# Designing a minibinder against a CDI immunity protein from Vibrio

The target is the contact-dependent growth inhibition (CDI) system immunity protein from Vibrio sp. MACH09. Immunity proteins of this kind protect a bacterium from the toxins that neighboring cells of its own type deliver on contact.

Target sequence: MSSVFKYLVESYFYQDWRYEYNSSKELIESFAMSEELDTVTEVKNELMTLSSTSVPPQGFINNLGGNFRPVSEGQSVEEWILMVIEQLDKKNTQSN

Starting binder, 65 residues: SLDPSGMSADEIYAEAVRIYKEGSPSEKRYLEPLAQQYKKLAEEMGTPEARKKARELFRFVYKAN

This is the structural model for those sequences.
Amino acid sequence: MSSVFKYLVESYFYQDWRYEYNSSKELIESFAMSEELDTVTEVKNELMTLSSTSVPPQGFINNLGGNFRPVSEGQSVEEWILMVIEQLDKKNTQSN
Amino acid sequence: SLDPSGMSADEIYAEAVRIYKEGSPSEKRYLEPLAQQYKKLAEEMGTPEARKKARELFRFVYKAN
């Protein structure tokens, strides 16, 4: 599988990602700042589709090779997916 | 032969870059095994530079498909 969400999971949620990021929200913010807009938009679109078509298990990120479960931050999978979509939706061209 | 488990991190990175830029469609199937092995080595190195290269290789995997 070569989805852009898998790319995010495998490259950002690596074994020791908590040394670099204090939370999955901070990780997603860094992804949105570091990647091209079309890559960010594709992740957002994949998650919107996933949210509308299924309820993935808590382990879905681990199943893609990542190291994170939304419950570790007190969130359901659905809540986490919506939070990510919201963070990626904030990706406007902003110079700061 | 291409056995990523026997390659150094530099060899893996160079091969993945070559395959992504100039590789045949059949060679591009090796991008993911190369990226996975690089990820393992990058986790052992523990440097920001190795992490950035690992991300680049997974970007190649995504973009090649």

Nothing here was tested at the bench: the structures and the effects on binding are all model predictions.

## The site and the two helices that meet it

The target site is rich in acid and in tyrosine. One helix offers V4, K6, Y7, E10, S11 and Y12. The loop after it carries Y14, Q15 and D16, with E20 and Y21 just beyond. On the far side sit E35 and E36 in a loop, then T39 and E42 on another helix.

The binder meets this surface with its helices 2 and 3. Each round mutates the parent, meaning the best predicted design so far, and a mutant replaces the parent only if it is predicted to bind better.

Q: Round 1 makes Q37->N/Y62->R. Q37, on helix 2, has no lasting contact with the target. Y62, near the end of helix 3, packs against the target's V4, Y7 and E42 and hydrogen-bonds to E42. Can arginine do tyrosine's job?

A: The double mutant is a poorer predicted binder, and the parent stays. The model finds no placement it trusts, so there are no new contacts to read. A likely factor is that arginine gives up the aromatic ring that rests on V4 and Y7, but the two mutations were made together and the blame can't be divided.

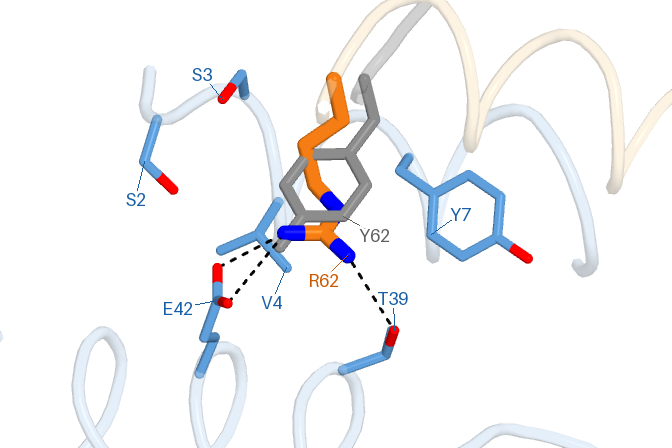
Close-up of Y62->R, with target residues S2, S3, V4, Y7, T39 and E42; the old side chain is gray, the new one orange and the target blue. Dashes in these pictures mark polar contacts in a single prediction; some don't hold up in repeat predictions, and the text doesn't count them.

Q: Round 2 stays on helix 2 with Q36->F/E43->G. Q36 hydrogen-bonds to the target's E10, and the side chain of E43 hydrogen-bonds to the backbone of Q15. What happens when both polar groups go?

A: The predicted effect is negative, so the parent is kept. Again the model can't settle on a reliable pose. Neither phenylalanine nor glycine has a side chain that can hydrogen-bond, which probably matters here, though the pair doesn't show which loss counts more.

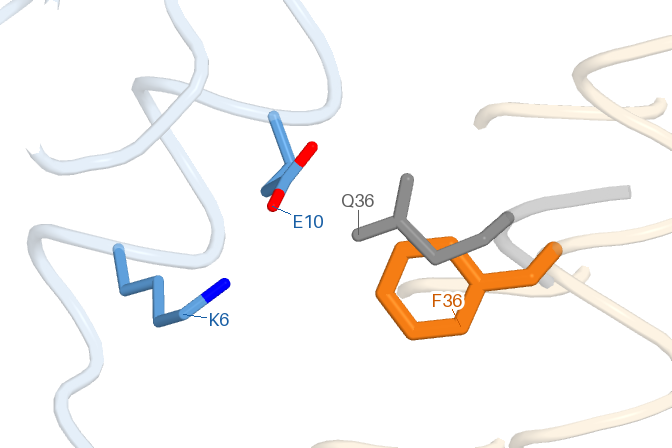
Close-up of Q36->F, with target residues K6 and E10.

Q: Round 3 returns to Y62, this time alone, with Y62->L. The tyrosine still packs on V4, Y7 and E42 and bonds to E42. Is a plain greasy side chain enough?

A: The mutation is predicted to be harmless, no better and no worse, so the parent is unchanged. L62 packs on S3, V4 and Y7 but has no hydrogen bond to E42. Greasy contact with V4 and Y7 probably makes up for much of what the tyrosine supplied.

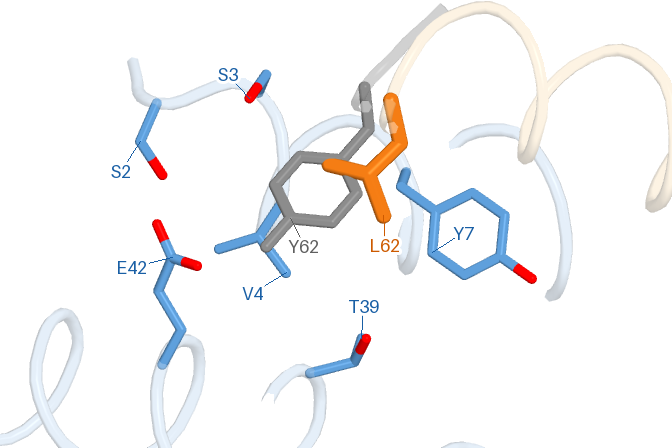
Close-up of Y62->L, with target residues S2, S3, V4, Y7, T39 and E42.

## Position 58 and its surroundings

Q: Round 4 makes R51->H/F58->L on helix 3. R51 packs on the target's Y14, and F58 packs on Y7 and E10. Can both positions take a smaller side chain?

A: Together they are predicted to boost binding by a large margin, and this double mutant becomes the new parent. H51 still packs on Y14, while L58 packs on Y7, E10 and S11. Elsewhere, K39 now packs on E10, and Y62 reaches S3 and T39. The smaller leucine may let the helices settle closer, but the pair doesn't reveal how much each mutation contributes.

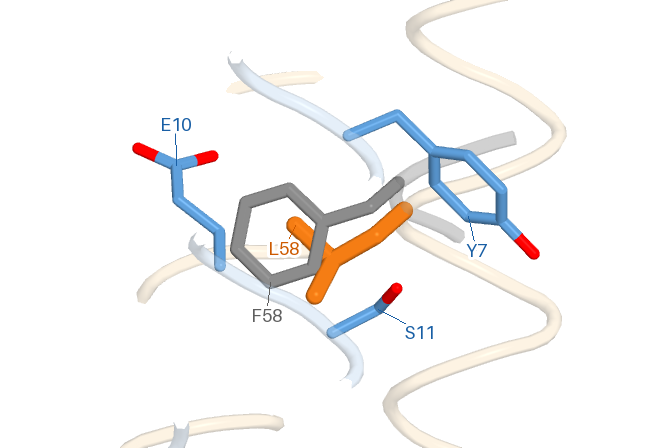
Close-up of F58->L, with target residues Y7, E10 and S11.

Q: Round 5 tests the new leucine with L58->R. L58 touches Y7, E10 and S11, and E10 is acidic. Would a positive charge do well here?

A: No: the mutation is predicted to be strongly harmful, and the parent stays. The model has no dependable pose for R58. The possible attraction to E10 evidently doesn't make up for the loss of a compact greasy side chain, probably because a long charged one fits poorly at this spot.

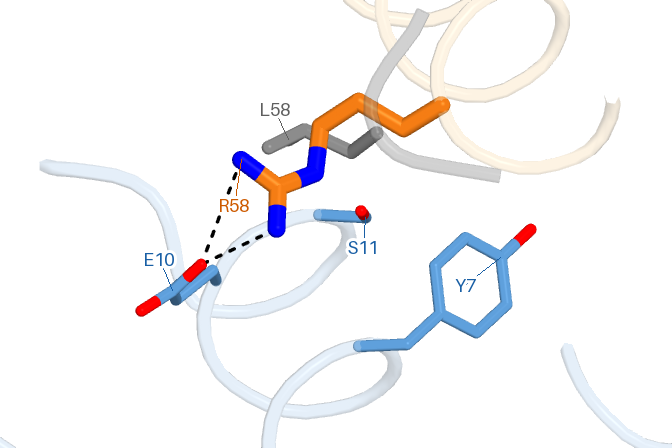
Close-up of L58->R, with target residues Y7, E10 and S11.

Q: Round 6 moves to helix 2 with E32->K. E32 forms a salt bridge with K6, the one lysine in this part of the target. What if its charge is reversed?

A: The mutant is a poorer predicted binder, and the parent is retained. K32 now sits near K6 with the same charge, so a likely reason is that attraction has turned into repulsion.

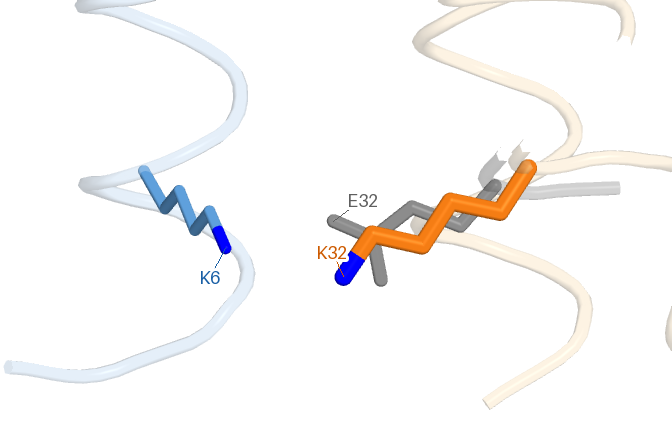
Close-up of E32->K, with target residue K6.

Q: Round 7 makes H51->Y/R55->F on helix 3. H51 packs on Y14. R55 does several things at once: it packs on Y7, S11 and Y12, hydrogen-bonds to the backbone of S11 and forms a salt bridge with E20. Can two aromatic rings take over?

A: The pair is predicted to diminish binding severely, and the parent stands. The binder also shifts to a different pose, in which Y51 packs on Y14 and Q15, and F55 on E10, S11 and Y14. Phenylalanine has no charge to pair with E20, which is a probable part of the loss, but the two changes can't be separated.

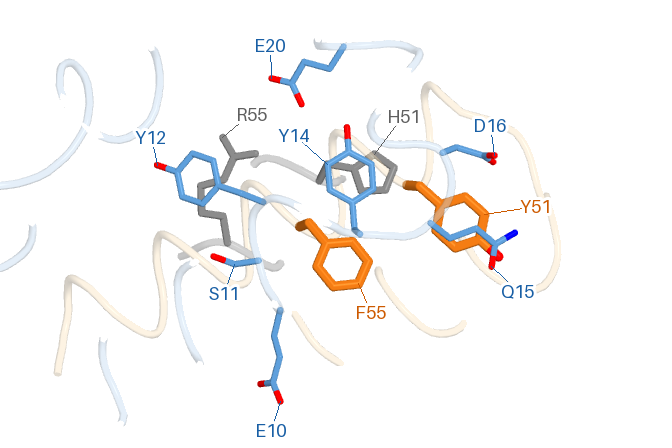
Close-up of H51->Y/R55->F, with target residues E10, S11, Y12, Y14, Q15, D16 and E20.

Q: Round 8 asks for the smallest of changes at position 58, L58->I. Leucine packs on Y7, E10 and S11, and isoleucine has the same atoms in a different arrangement. Does the shape matter?

A: By prediction it matters a great deal: the mutation is far more harmful than its size suggests, and the parent is kept. No trustworthy pose emerges. Since the two residues are equally greasy, shape is the likely culprit, though with no contacts to inspect this remains a guess.

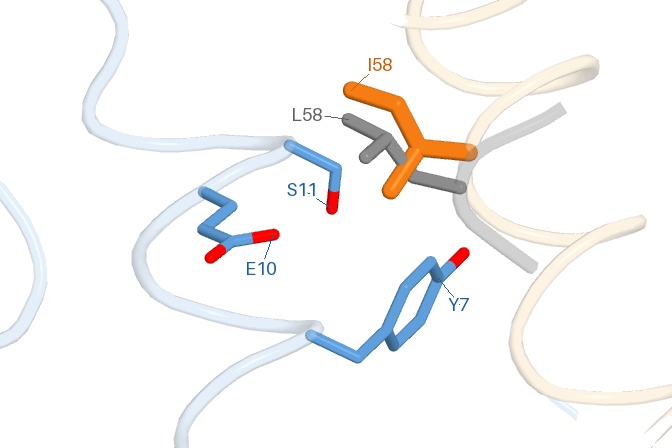
Close-up of L58->I, with target residues Y7, E10 and S11.

## The start of helix 3, and back to the center

Q: Round 9 makes P48->L near the start of helix 3. P48 has no lasting contact with the target. Can a longer greasy side chain find one?

A: It can, and the predicted effect is positive, so P48->L joins the parent. L48 packs on E20, presumably against the carbon part of that side chain, adding contact where there was none.

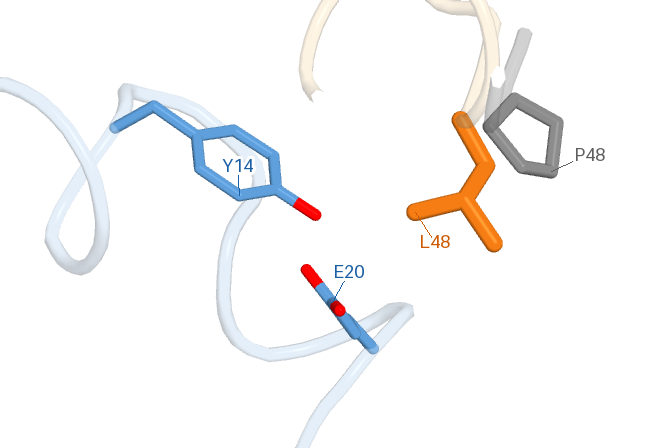
Close-up of P48->L, with target residues Y14 and E20.

Q: Round 10 makes E43->D/L58->W. E43 packs on Q15, and L58 on Y7, E10 and S11. Is there room for the largest side chain at the center?

A: The double mutant is a much poorer predicted binder, and the parent is unchanged. D43 keeps its packing on Q15 and hydrogen-bonds to the backbone there. W58 packs on K6, Y7 and E10 but loses S11. K39 gains a salt bridge with E10, while Q36 loses its hydrogen bond to E10 and K63 its hydrogen bond to T39. Tryptophan's bulk probably disturbs these neighbors, though E43->D came along with it.

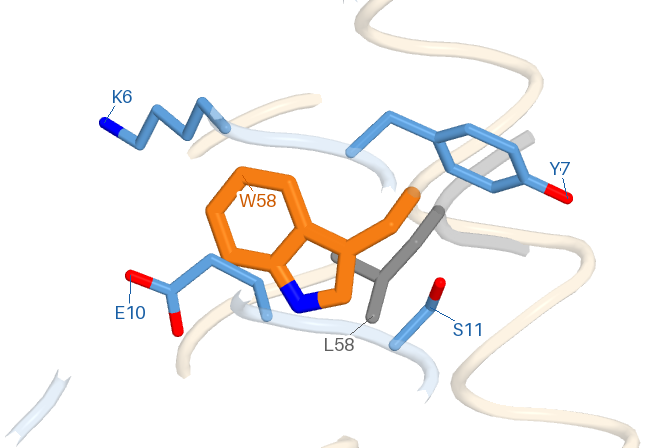
Close-up of L58->W, with target residues K6, Y7, E10 and S11.

Q: Round 11 makes L58->F/Y62->D. This brings back the original phenylalanine at 58 and puts an acid at 62, where tyrosine packs on S3, V4, Y7 and T39 and hydrogen-bonds to E42. How does the pair fare?

A: It is predicted to be very harmful, and the parent stays. The model offers no pose worth reading. Aspartate is small and carries the same charge as E42, a likely handicap, but the pairing hides how much the phenylalanine adds.

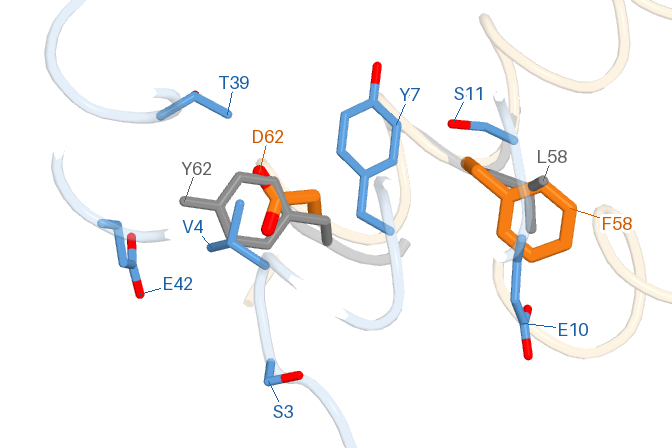
Close-up of L58->F/Y62->D, with target residues S3, V4, Y7, E10, S11, T39 and E42.

Q: Round 12 makes E32->D/R55->N. E32 pairs with K6, and R55 with E20, while also holding S11 and packing on Y7 and Y12. Do shorter polar side chains suffice?

A: The predicted effect is strongly negative, and the parent remains. The model isn't sure of any placement. Asparagine is short and uncharged, so it can't replace the salt bridge to E20, which is probably the greater loss, since E32->D at least keeps its charge.

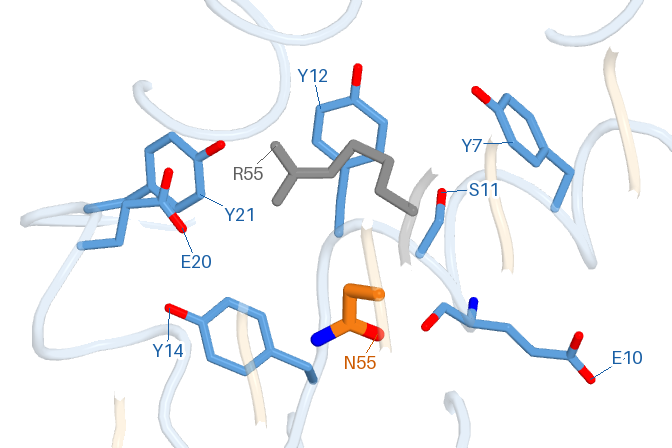
Close-up of R55->N, with target residues Y7, E10, S11, Y12, Y14, E20 and Y21.

Q: Round 13 makes L58->P, at the same leucine that packs on Y7, E10 and S11. Can the middle of helix 3 take a proline?

A: This is a far poorer predicted binder, and the parent is kept. No credible pose is found. Proline tends to break or kink helices, so it likely disturbs helix 3 as well as removing the leucine.

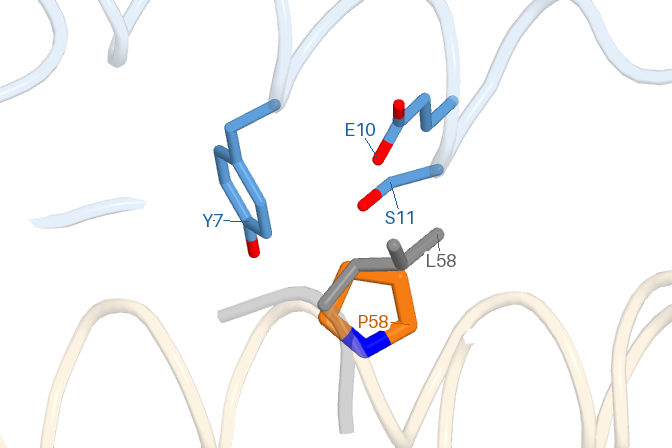
Close-up of L58->P, with target residues Y7, E10 and S11.

## The rim, from Q15 and E20 to E36

Q: Round 14 makes E43->R/K63->M. E43 packs on Q15, while K63 forms a salt bridge with E36 and a hydrogen bond to T39. Can the rim do without these charges?

A: The pair is predicted to weaken binding greatly, so the parent stays. R43 packs on Q15 and hydrogen-bonds to it, but M63 has no lasting contact. Packing by K39 on E10 and by R55 on Y7 also disappears. Methionine can't form a salt bridge with E36, a probable contributor, though the round doesn't isolate it.

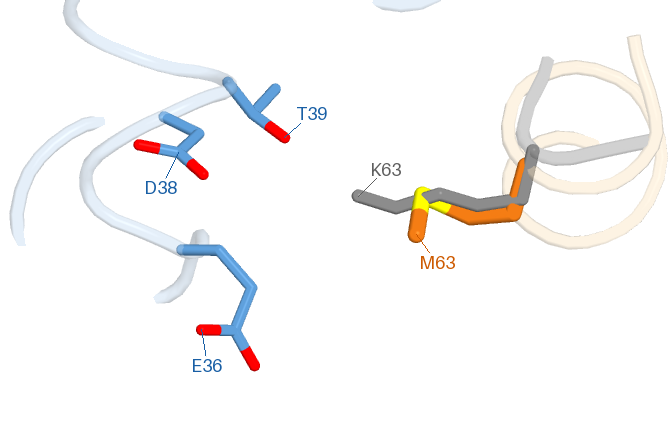
Close-up of K63->M, with target residues E36, D38 and T39.

Q: Round 15 makes H51->K. H51 packs on Y14, with the acidic D16 nearby. Does a positive charge gain anything?

A: It gains a salt bridge with D16 and still packs on Y14, yet it is predicted to be highly harmful, and the parent stands. K39 loses its hydrogen bond to the backbone of E10, and E43 its packing on Q15. Those losses may be part of the answer, but the contacts don't fully explain so large a drop.

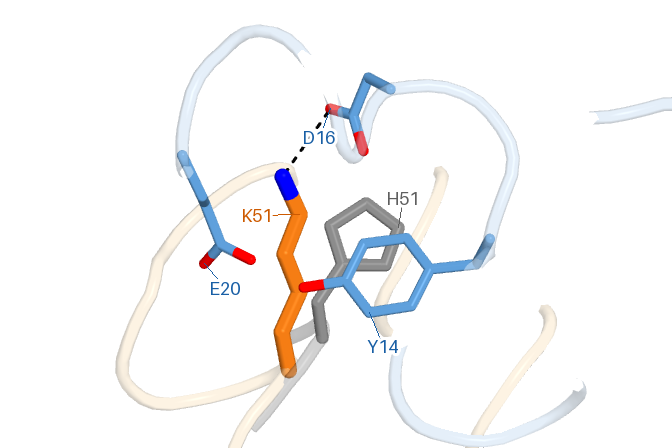
Close-up of H51->K, with target residues Y14, D16 and E20.

Q: Round 16 makes K52->H. K52 has only a marginal contact with E20. Might a shorter, ring-shaped side chain engage it better?

A: The mutation is predicted to be helpful, and K52->H is carried forward. H52 both hydrogen-bonds to E20 and packs on it. Histidine's ring is polar as well as flat, which likely suits it to both roles.

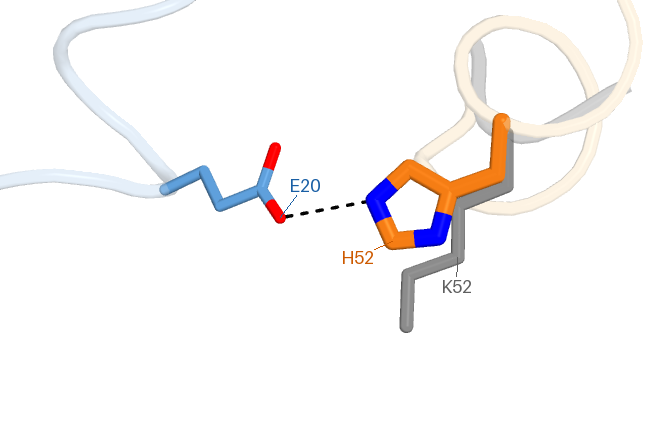
Close-up of K52->H, with target residue E20.

Q: Round 17 makes R59->K. R59 hydrogen-bonds to Y7, packs on it and forms a salt bridge with E35. Is lysine an equal substitute?

A: Very nearly: the change is predicted to be neutral, and the parent keeps its arginine. K59 still packs on Y7 and pairs with E35, losing only the hydrogen bond to Y7. The retained positive charge is probably what counts most.

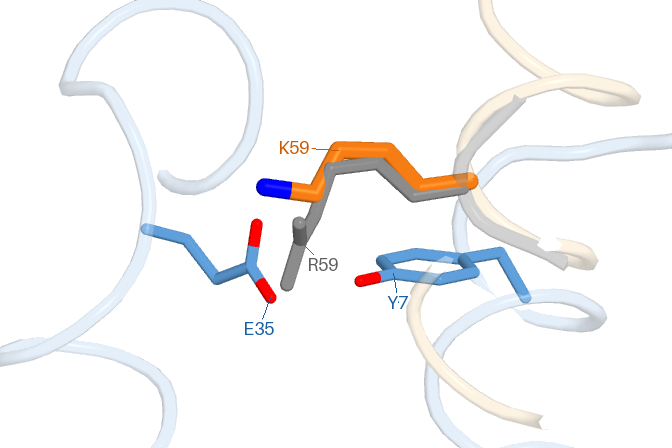
Close-up of R59->K, with target residues Y7 and E35.

## The final design

The best predicted design carries R51->H, F58->L, P48->L and K52->H, and is predicted to bind far better than the starting one.

Final sequence: SLDPSGMSADEIYAEAVRIYKEGSPSEKRYLEPLAQQYKKLAEEMGTLEAHHKARELLRFVYKAN

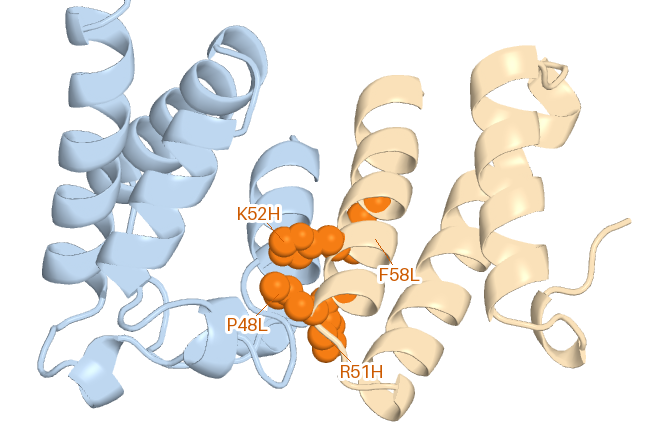
The whole final complex, with the target in pale blue, the binder in pale orange and the mutated side chains as orange spheres.

## What this target wants from a binder

The predictions favor leucine at position 58, against Y7, E10 and S11. Arginine, isoleucine and proline each fare far worse there on their own, and tryptophan and phenylalanine do so in pairs, so this spot seems demanding about shape as well as greasiness.

Around it, the acidic surface favors positive charge in particular places. R55 reaches E20 and S11, and both pairs that remove it are predicted to do badly. Position 59 wants a positive charge for E35, and either arginine or lysine serves. K63 faces E36, and its one replacement did poorly, though in company.

Positive charge isn't welcome everywhere, however. At 51, histidine against Y14 is favored over lysine, despite the salt bridge lysine gains. At 32, lysine faces K6 and is disfavored.

E20 rewards extra contact: L48 and H52 each help on their own. Position 62 accepts tyrosine or leucine, while the pairs that place a charge there do worse. On helix 2, Q36 and E43 are best left alone, a weaker lesson because they were only ever changed alongside another residue.